The binder covers a surface of its target made of several strands, the loops between them and adjoining stretches of helix, where hydrophobic side chains lie among charged ones. The target is a DUF4258 domain-containing protein from the TACK group, or possibly one domain of it, and the binder is an antibody Fv. Nothing here is tested at the bench: structures and effects on binding all come from a model.

Target: MIIFTIHALERIKSRRISKDDVISCIENPDRTLKLNGMLRTVKREDNKVLVVICRKSNSDVIVITAYRSTKKRKYL

Starting design: VH: EVQLVESGGGLVQPGGSLKLSCAASGFTLSNNFVHWVRQASGKGLEWVGRIDSKDFDSATAYAASMRGRLTISRDDSKNTAFLQMNSLKSDDTAMYYCVIEYFTTLDQWGQGTLVTVSS VL: DIVMTQSPLSLSVTPGEPASISCRSSQSLLTEDDLNFLEWYLQKPGQSPQPLIYLASRRLSGVPDRFSGSGSGTDFTLKIIRVEAEDAGTYYCMQSVQTTGTFGQGTRLEIK

Co-folded model of the target and the binder:
Amino acid sequence: MIIFTIHALERIKSRRISKDDVISCIENPDRTLKLNGMLRTVKREDNKVLVVICRKSNSDVIVITAYRSTKKRKYL
Amino acid sequence: EVQLVESGGGLVQPGGSLKLSCAASGFTLSNNFVHWVRQASGKGLEWVGRIDSKDFDSATAYAASMRGRLTISRDDSKNTAFLQMNSLKSDDTAMYYCVIEYFTTLDQWGQGTLVTVSS
Amino acid sequence: DIVMTQSPLSLSVTPGEPASISCRSSQSLLTEDDLNFLEWYLQKPGQSPQPLIYLASRRLSGVPDRFSGSGSGTDFTLKIIRVEAEDAGTYYCMQSVQTTGTFGQGTRLEIK
């Protein structure tokens, strides 16, 4: 189950990122990095990457934050 | 529904060893990060170590003060985690909890098992 | 390991009054993703600890809104705007930015 907290929803709304884009980045990433129990998933978009930070807890995936970046080389 | 039950505590002499168990029911333990936390009588909490979920390669980490004396493991077929403690000292006397994290915090705690290190 | 230092170590508060607890870390808890890996726990007498706050400022579900966390980097605060009798216990901060977590020493809150 992918869970969006109220804080995560506020962040993606203010950054104009849709829930569907976040879900796609989690389920079908171009890159995944494991960071001390966090997952950073990255998906290529036209001129940018979408970056999602999430935490796996049991069978749940909790969305912590998401943002876009032009620094494709840093994330891919 | 979700339960964690620690066992294996007891009285042991300095220099001895103990193996603690953390049996889980109501969920799959290997999908979780399992922490061990201890608390001496009248004292604060002390993080001891953890074993990562299977998705994070079951990696282990230990507090610096305990490194070299501990081994954390998990037996998926028994849905049980273990804390092997060696070279025990009197200041290892404490209640030992196994804890699973949820929502990035130490959420579900067992009732604890008491380890007493005394001559 | 990162050292977590709480202050005060004990405080006594009249019901309905505010309480504030400070937590300082020996190293920054802020990651490159602008996340502060700092948690707050309450251990009520005779009970297991319960989480209150994660990522410095985010309340867990079921935690009353009179609890708030703030701070970034190395300096963090837990506030209770109107203390209630059920808030008595020992409060711990904990860092989880490293693979090896560490707790603060605890702050005992007593209700007058």
């Amino acid at each position: 189950m992918i869970i969006f907290t109220i804080h995560a929803l506020e962040r993606i709304k203010s950054r104009r990122i849709s829930k569907d884009d976040v879900i796609s980045c989690i389920e079908n990433p171009d890159r995944t990095l494991k960071l001390n129990g966090m997952l950073r998933t990255v998906k290529r978009e036209d001129n940018k990457v979408l970056v999602v930070i999430c935490r796996k807890s049991n069978s749940d995936v909790i969305v912590i934050t998401a943002y876009r970046s032009t620094k494709k080389r840093k994330y891919l | 529904e979700v339960q964690l039950v620690e066992s294996g505590g007891g009285l042991v002499q300095p220099g001895g060893s103990l193996k603690l168990s953390c049996a889980a029911s109501g969920f799959t333990l290997s999908n979780n990060f399992v922490h061990w936390v201890r608390q001496a009588s009248g004292k604060g909490l002390e993080w001891v170590g953890r074993i990562d979920s299977k998705d994070f390669d079951s990696a282990t980490a230990y507090a610096a003060s305990m490194r070299g004396r501990l081994t954390i493991s998990r037996d998926d077929s028994k849905n049980t985690a273990f804390l092997q403690m060696n070279s025990l000292k009197s200041d290892d006397t404490a209640m030992y909890y196994c804890v699973i994290e949820y929502f990035t915090t130490l959420d579900q705690w067992g009732q604890g098992t008491l380890v007493t290190v005394s001559s | 390991d990162i050292v977590m230092t709480q202050s005060p170590l004990s405080l006594s508060v009249t019901p309905g009054e505010p309480a504030s607890i400070s937590c300082r870390s020996s190293q920054s808890l802020l990651t490159e993703d602008d996340l502060n890996f700092l948690e707050w726990y309450l251990q009520k007498p005779g009970q297991s600890p319960q989480p209150l706050i994660y990522l410095a400022s985010r309340r867990l579900s079921g935690v009353p809104d009179r609890f708030s966390g703030s701070g970034s980097g190395t300096d963090f605060t837990l506030k209770i705007i109107r203390v209630e009798a059920e808030d008595a216990g020992t409060y711990y901060c904990m860092q989880s930015v490293q693979t090896t977590g560490t707790f603060g020493q605890g702050t005992r809150l007593e209700i007058k």

Heavy-chain residues are prefixed H:, light-chain residues L:, and target residues have no prefix. Numbering is sequential along each chain rather than following an antibody scheme. Each mutant is made from, and compared with, the template, meaning the best design so far.

## L:Leu35Phe

L:Leu35, in CDR-L1, rests against Ile64 on a target strand. With L:Leu35Phe, does the binder hold on any differently?

Prediction: Yes, it loses much of its hold. The model finds no reliable binding arrangement, perhaps because a rigid ring fits poorly where leucine sits.

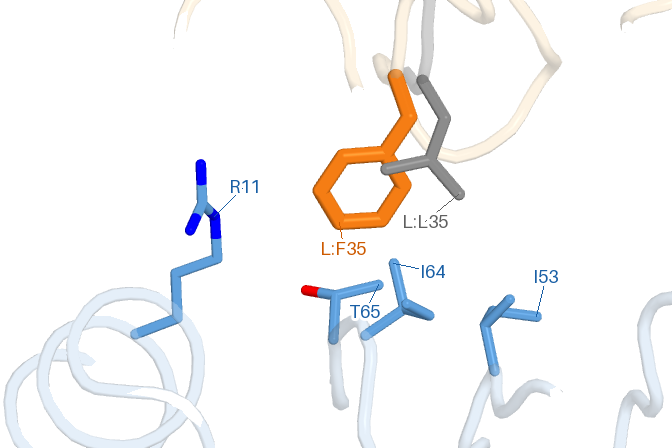
L:Leu35Phe near Arg11, Ile53, Ile64 and Thr65, with the old side chain gray, the new one orange and target residues blue. In every panel, a dashed line is a polar contact in that particular model; the description keeps to bonds found in a majority of the models.

## H:Asn32Leu

H:Asn32, in CDR-H1, touches the loop residue Asn58 and hydrogen-bonds to its backbone. How would binding shift with H:Asn32Leu?

Prediction: It would likely weaken sharply. No convincing complex emerges. Leucine is similar in size, but its side chain cannot hydrogen-bond, which probably matters against this polar loop.

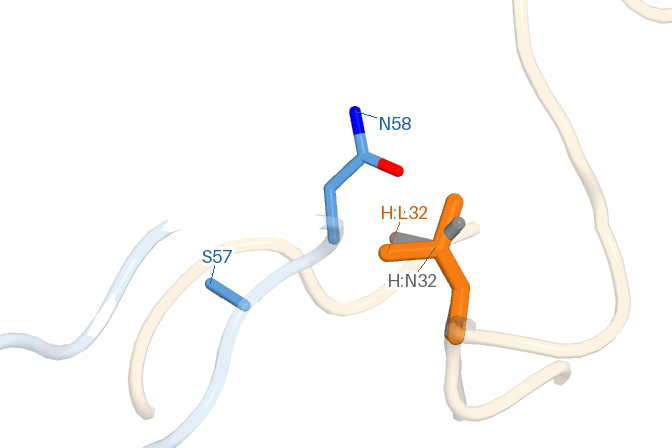
H:Asn32Leu with Ser57 and Asn58.

## H:Asn31Leu

Next door, H:Asn31 also lies against Asn58, and their backbones share a hydrogen bond. Is H:Asn31Leu favourable or unfavourable for binding?

Prediction: Unfavourable, and the binder's placement becomes uncertain. Leucine could in principle keep a backbone bond, so asparagine may help by shaping the CDR or suiting its polar surroundings.

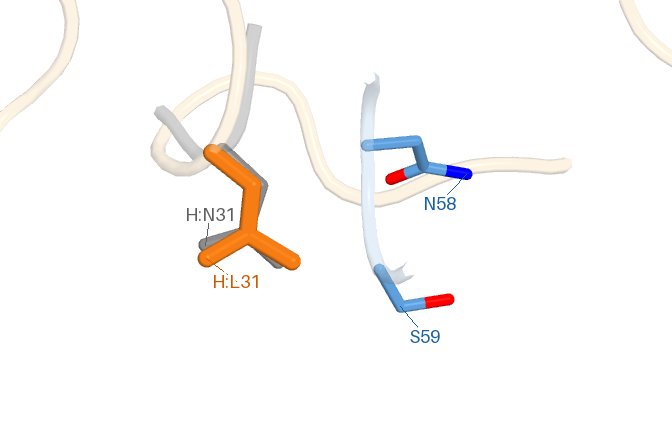
H:Asn31Leu with Asn58 and Ser59.

## L:Thr99Pro

L:Thr99, in CDR-L3, only grazes Asn36 on a target loop. After L:Thr99Pro, does the binder bind more or less avidly?

Prediction: More avidly, it seems. Proline packs against Asn36, while L:Asp33 gains a salt bridge to Arg40 and closer contact with Tyr67. Proline restricts the backbone and may steady CDR-L3 against the target. This mutant becomes the template.

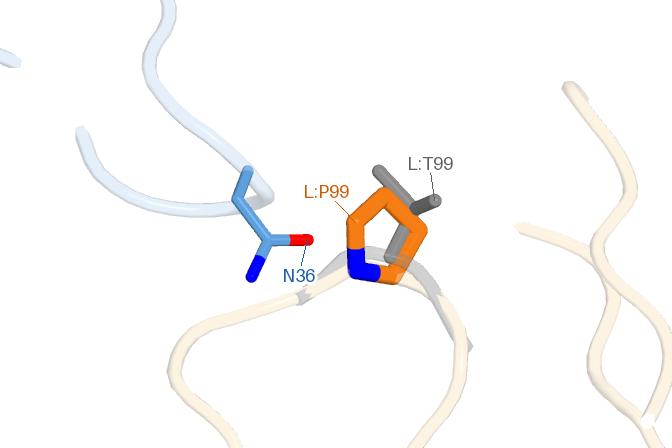
L:Thr99Pro with Asn36.

## L:Asp33Thr

L:Asp33, in CDR-L1, now pairs with Arg40, touches Ile53 and Tyr67, and hydrogen-bonds to that tyrosine. Does L:Asp33Thr change the binder's grip?

Prediction: Yes, it loosens greatly, leaving no dependable pose. Threonine lacks the charge to pair with Arg40, and its hydroxyl is probably a poor substitute for the carboxylate at Tyr67.

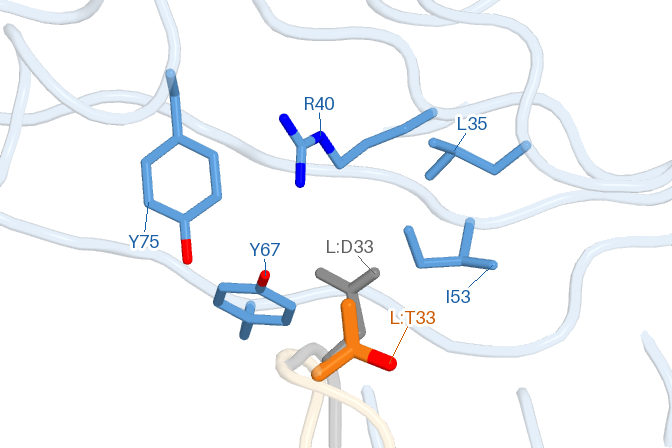
L:Asp33Thr with the target's Arg40, Ile53, Tyr67 and Tyr75.

## H:Arg50Ser

H:Arg50, in CDR-H2, hydrogen-bonds to Asn36. What would H:Arg50Ser do to binding?

Prediction: It would likely weaken it. The binder adopts a different pose, in which serine makes no consistent target contact. Serine can hydrogen-bond too, but presumably lacks the reach.

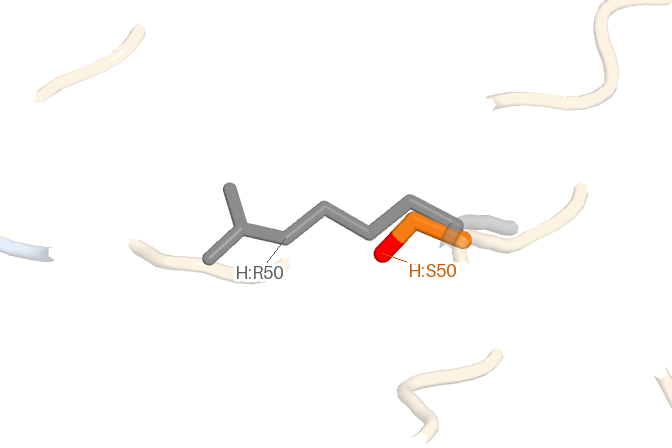
H:Arg50Ser, with no target residue close enough to be drawn.

## L:Leu35His

In the current template, L:Leu35 contacts both Ile64 and Thr65. Is L:Leu35His favourable or unfavourable?

Prediction: Strongly unfavourable, with no trustworthy complex. Histidine is more polar than phenylalanine, yet both rings fare badly, suggesting that this spot prefers leucine's branched aliphatic shape.

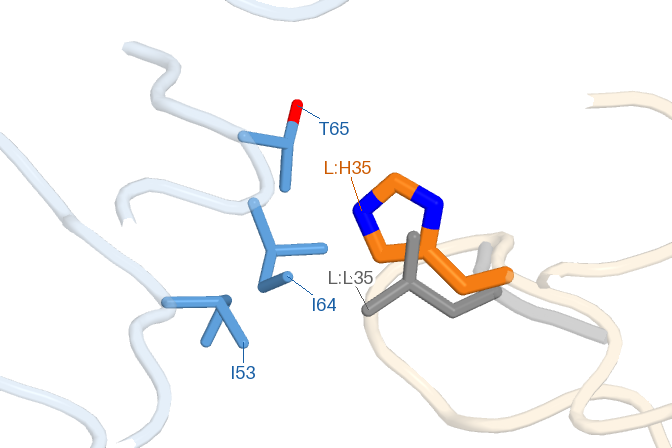
L:Leu35His with Ile53, Ile64 and Thr65.

## H:Asp55Glu

H:Asp55, in CDR-H2, makes a backbone hydrogen bond with Lys34 and a salt bridge with Lys56. Is binding more or less avid after H:Asp55Glu?

Prediction: Far less avid, it seems, and the model cannot place the binder with confidence. The charge is unchanged, so the extra methylene may misplace the carboxylate or disturb the loop's shape.

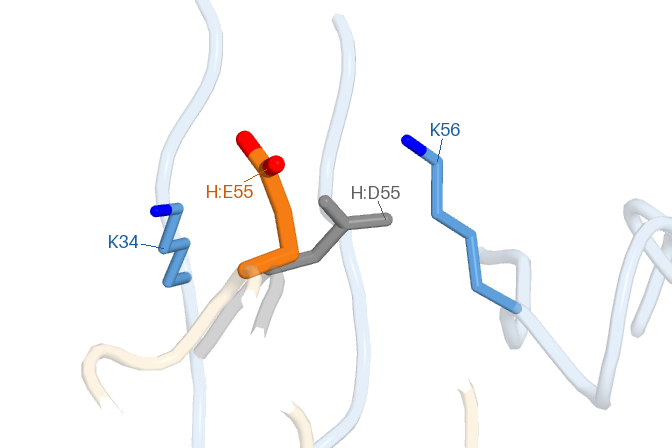
H:Asp55Glu with Lys34 and Lys56.

## L:Tyr54Leu

L:Tyr54, a framework residue beside CDR-L2, just brushes Thr5 and His7. If we swap in L:Tyr54Leu, does the binder hold on differently?

Prediction: Yes, much more weakly, without a credible pose. Such faint contacts do not explain the loss. The ring may support neighbouring binder loops.

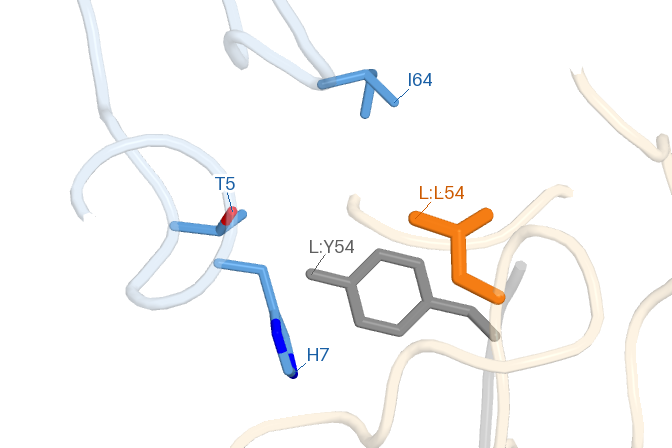
L:Tyr54Leu with Thr5, His7 and Ile64.

## H:Phe56Gln

H:Phe56, in CDR-H2, lies across Lys34, Gly37, Met38 and Leu39. How would binding respond to H:Phe56Gln?

Prediction: It would likely weaken a great deal. No clear binding mode remains. Flexible, polar glutamine probably cannot replace a broad nonpolar face over this stretch.

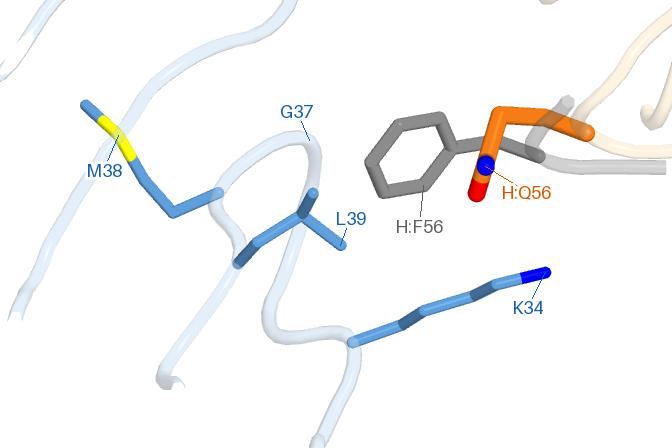
H:Phe56Gln with Lys34, Gly37, Met38 and Leu39.

## L:Phe37Trp

L:Phe37, in CDR-L1, presses on Met38. Is L:Phe37Trp favourable or unfavourable for binding?

Prediction: Highly unfavourable, and the docking is unresolved. Aromatic rings generally suit methionine, so the likely trouble is too little room for tryptophan's double ring.

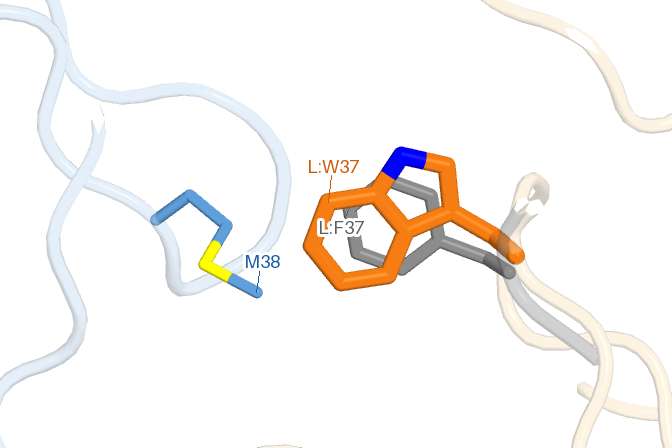
L:Phe37Trp with Met38.

## H:Glu101Ile

H:Glu101, in CDR-H3, forms a salt bridge with Arg55 on a target strand. After H:Glu101Ile, is binding more or less avid?

Prediction: Much less avid, apparently, with no well-defined complex. Isoleucine may leave Arg55 covered by the binder but without a charge partner.

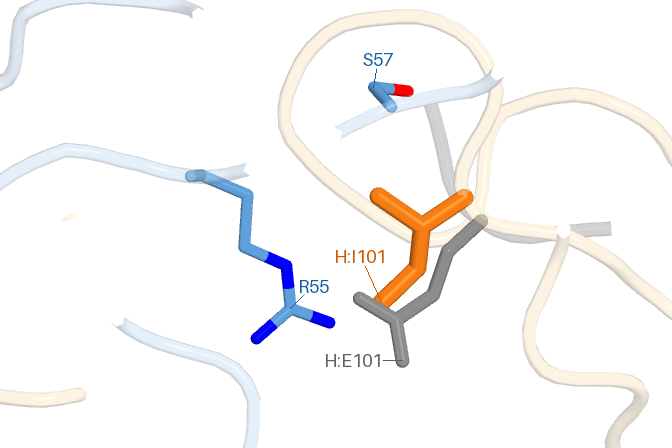
H:Glu101Ile with Arg55 and Ser57.

## H:Glu101Arg

The template retains H:Glu101 and its bridge to Arg55. Does the binder hold on any differently with H:Glu101Arg?

Prediction: Yes, it loses its hold badly, and again no pose is reliable. Arginine would face a like charge. Together with the isoleucine result, this suggests that the acid itself matters.

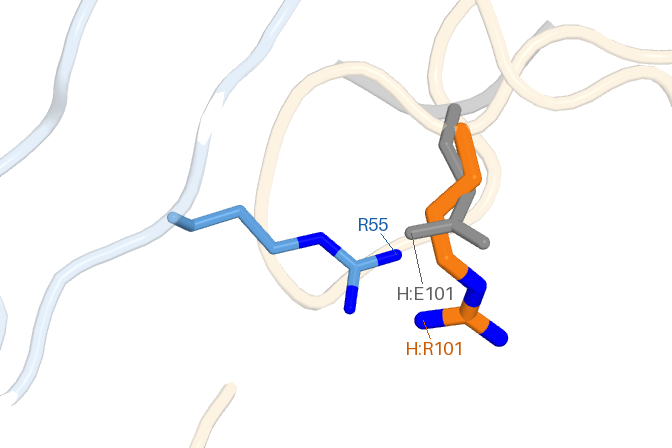
H:Glu101Arg with Arg55.

## H:Thr104Trp

H:Thr104, in CDR-H3, sits against Met38. How would binding shift with H:Thr104Trp?

Prediction: It would likely weaken. Tryptophan touches both Met38 and Arg55, but L:Gln98 loses its backbone hydrogen bond to Asn36. The bulky ring may nudge the interface out of position, so wider contact need not mean a better fit.

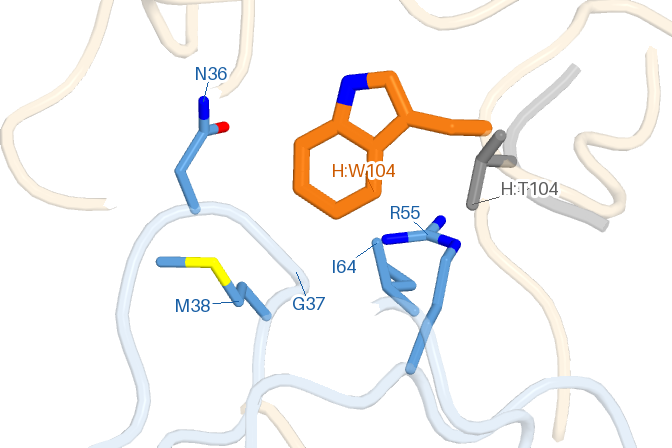
H:Thr104Trp with Asn36, Gly37, Met38, Arg55 and Ile64.

## L:Arg58Tyr

L:Arg58, in CDR-L2, touches His7, hydrogen-bonds to the Ile64 backbone and lies near the similarly charged Arg11. Is L:Arg58Tyr favourable or unfavourable?

Prediction: Favourable. Tyrosine settles against the helical residues Ile6, His7 and Glu10 and hydrogen-bonds to Glu10. Better packing and relief from repulsion probably both help.

Elsewhere, hydrogen bonds form from H:Asn32 to Ser57 and from H:Tyr102 to Asp60, while H:Arg50 moves near the like charge of Arg55. Three contacts disappear: H:Thr104 with Met38, the L:Asp33 bridge to Arg40, and the L:Gln98 bond to Asn36. That last bond is evidently dispensable, so its loss alone may not explain the tryptophan result. This mutant is the new template.

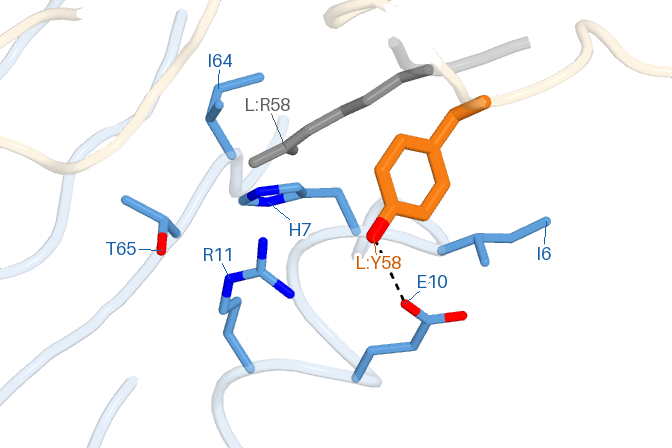
L:Arg58Tyr with Ile6, His7, Glu10, Arg11 and Ile64.

## H:Asp52Glu

H:Asp52, in CDR-H2, has no persistent contact with the target. After H:Asp52Glu, does the binder bind more or less avidly?

Prediction: Apparently neither; binding looks about the same. Glutamate just reaches Gly37. H:Arg50 is no longer near Arg55, but L:Glu32 loses its salt bridge to Arg40, and these changes may offset each other. The template keeps aspartate.

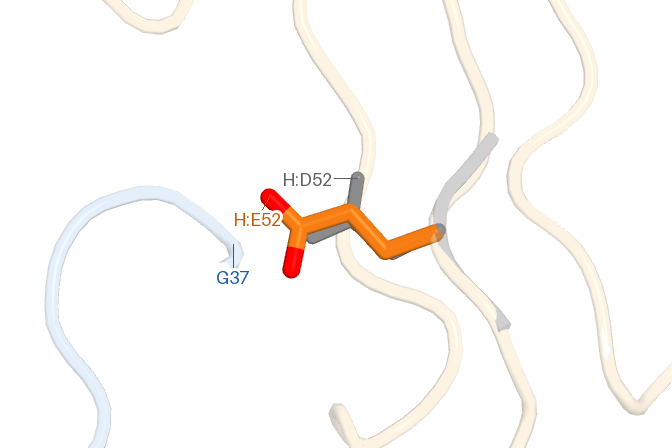
H:Asp52Glu with Gly37.

## H:Thr104Ile

In this template, H:Thr104 makes only glancing contact with Ile64. If we swap in H:Thr104Ile, does the grip change?

Prediction: Yes, the binder holds on better. Isoleucine packs against Ile64. It keeps threonine's branching and adds nonpolar surface, probably filling the space without the crowding suspected for tryptophan in the earlier template. H:Arg50 moves clear of Arg55, while the H:Asn32 bond to Ser57 and the L:Glu32 bridge to Arg40 are lost. The substitution is kept.

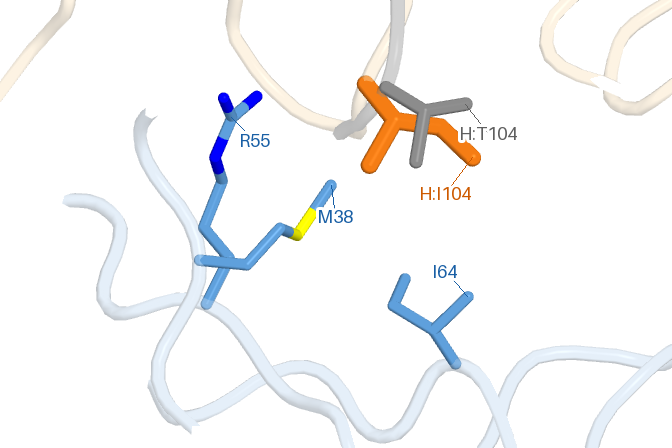
H:Thr104Ile with Met38, Arg55 and Ile64.

## What this target wants

The best design combines L:Thr99Pro, L:Arg58Tyr and H:Thr104Ile. It has a confidently modelled interface and is predicted to bind far better than the starting design.

Final design: VH: EVQLVESGGGLVQPGGSLKLSCAASGFTLSNNFVHWVRQASGKGLEWVGRIDSKDFDSATAYAASMRGRLTISRDDSKNTAFLQMNSLKSDDTAMYYCVIEYFITLDQWGQGTLVTVSS VL: DIVMTQSPLSLSVTPGEPASISCRSSQSLLTEDDLNFLEWYLQKPGQSPQPLIYLASYRLSGVPDRFSGSGSGTDFTLKIIRVEAEDAGTYYCMQSVQPTGTFGQGTRLEIK

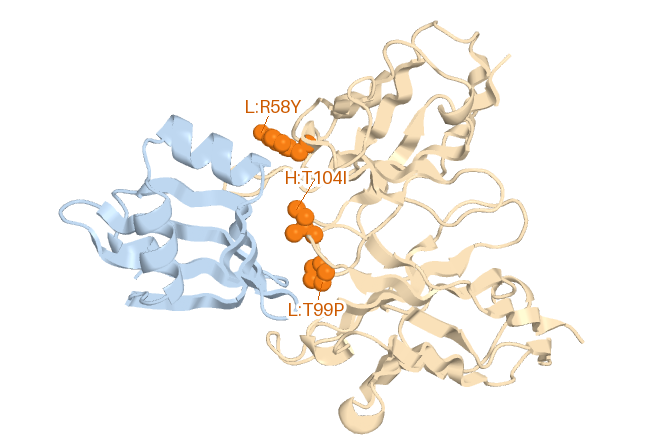
The final complex, with the target pale blue, the binder pale orange and side chains that differ from the start as orange spheres.

On the strands, the predictions favor closely sized hydrophobic side chains: L:Leu35 and H:Ile104 against Ile64, L:Phe37 against Met38, and H:Phe56 across Lys34 and Gly37 to Leu39. Along the helix they favor a neutral ring that can hydrogen-bond, L:Tyr58, and the retention of L:Tyr54 nearby.

Around these, they favor specific polar partners: the acid H:Glu101 for Arg55, the short H:Asp55 beside Lys34, L:Asp33 for Tyr67, and H:Asn31 and H:Asn32 at the Asn58 loop. Asn36 is best served by the long hydrogen-bond donor H:Arg50 and the rigid L:Pro99.

The predictions argue against rings at L:35, tryptophan at L:37 or H:104, positive charge facing Arg11 or Arg55, and hydrophobic replacements for the polar partners. Even a conservative substitution depends on its setting: lengthening aspartate to glutamate looks harmless at H:52, which has little to do with the target, but is predicted to be very costly at H:55.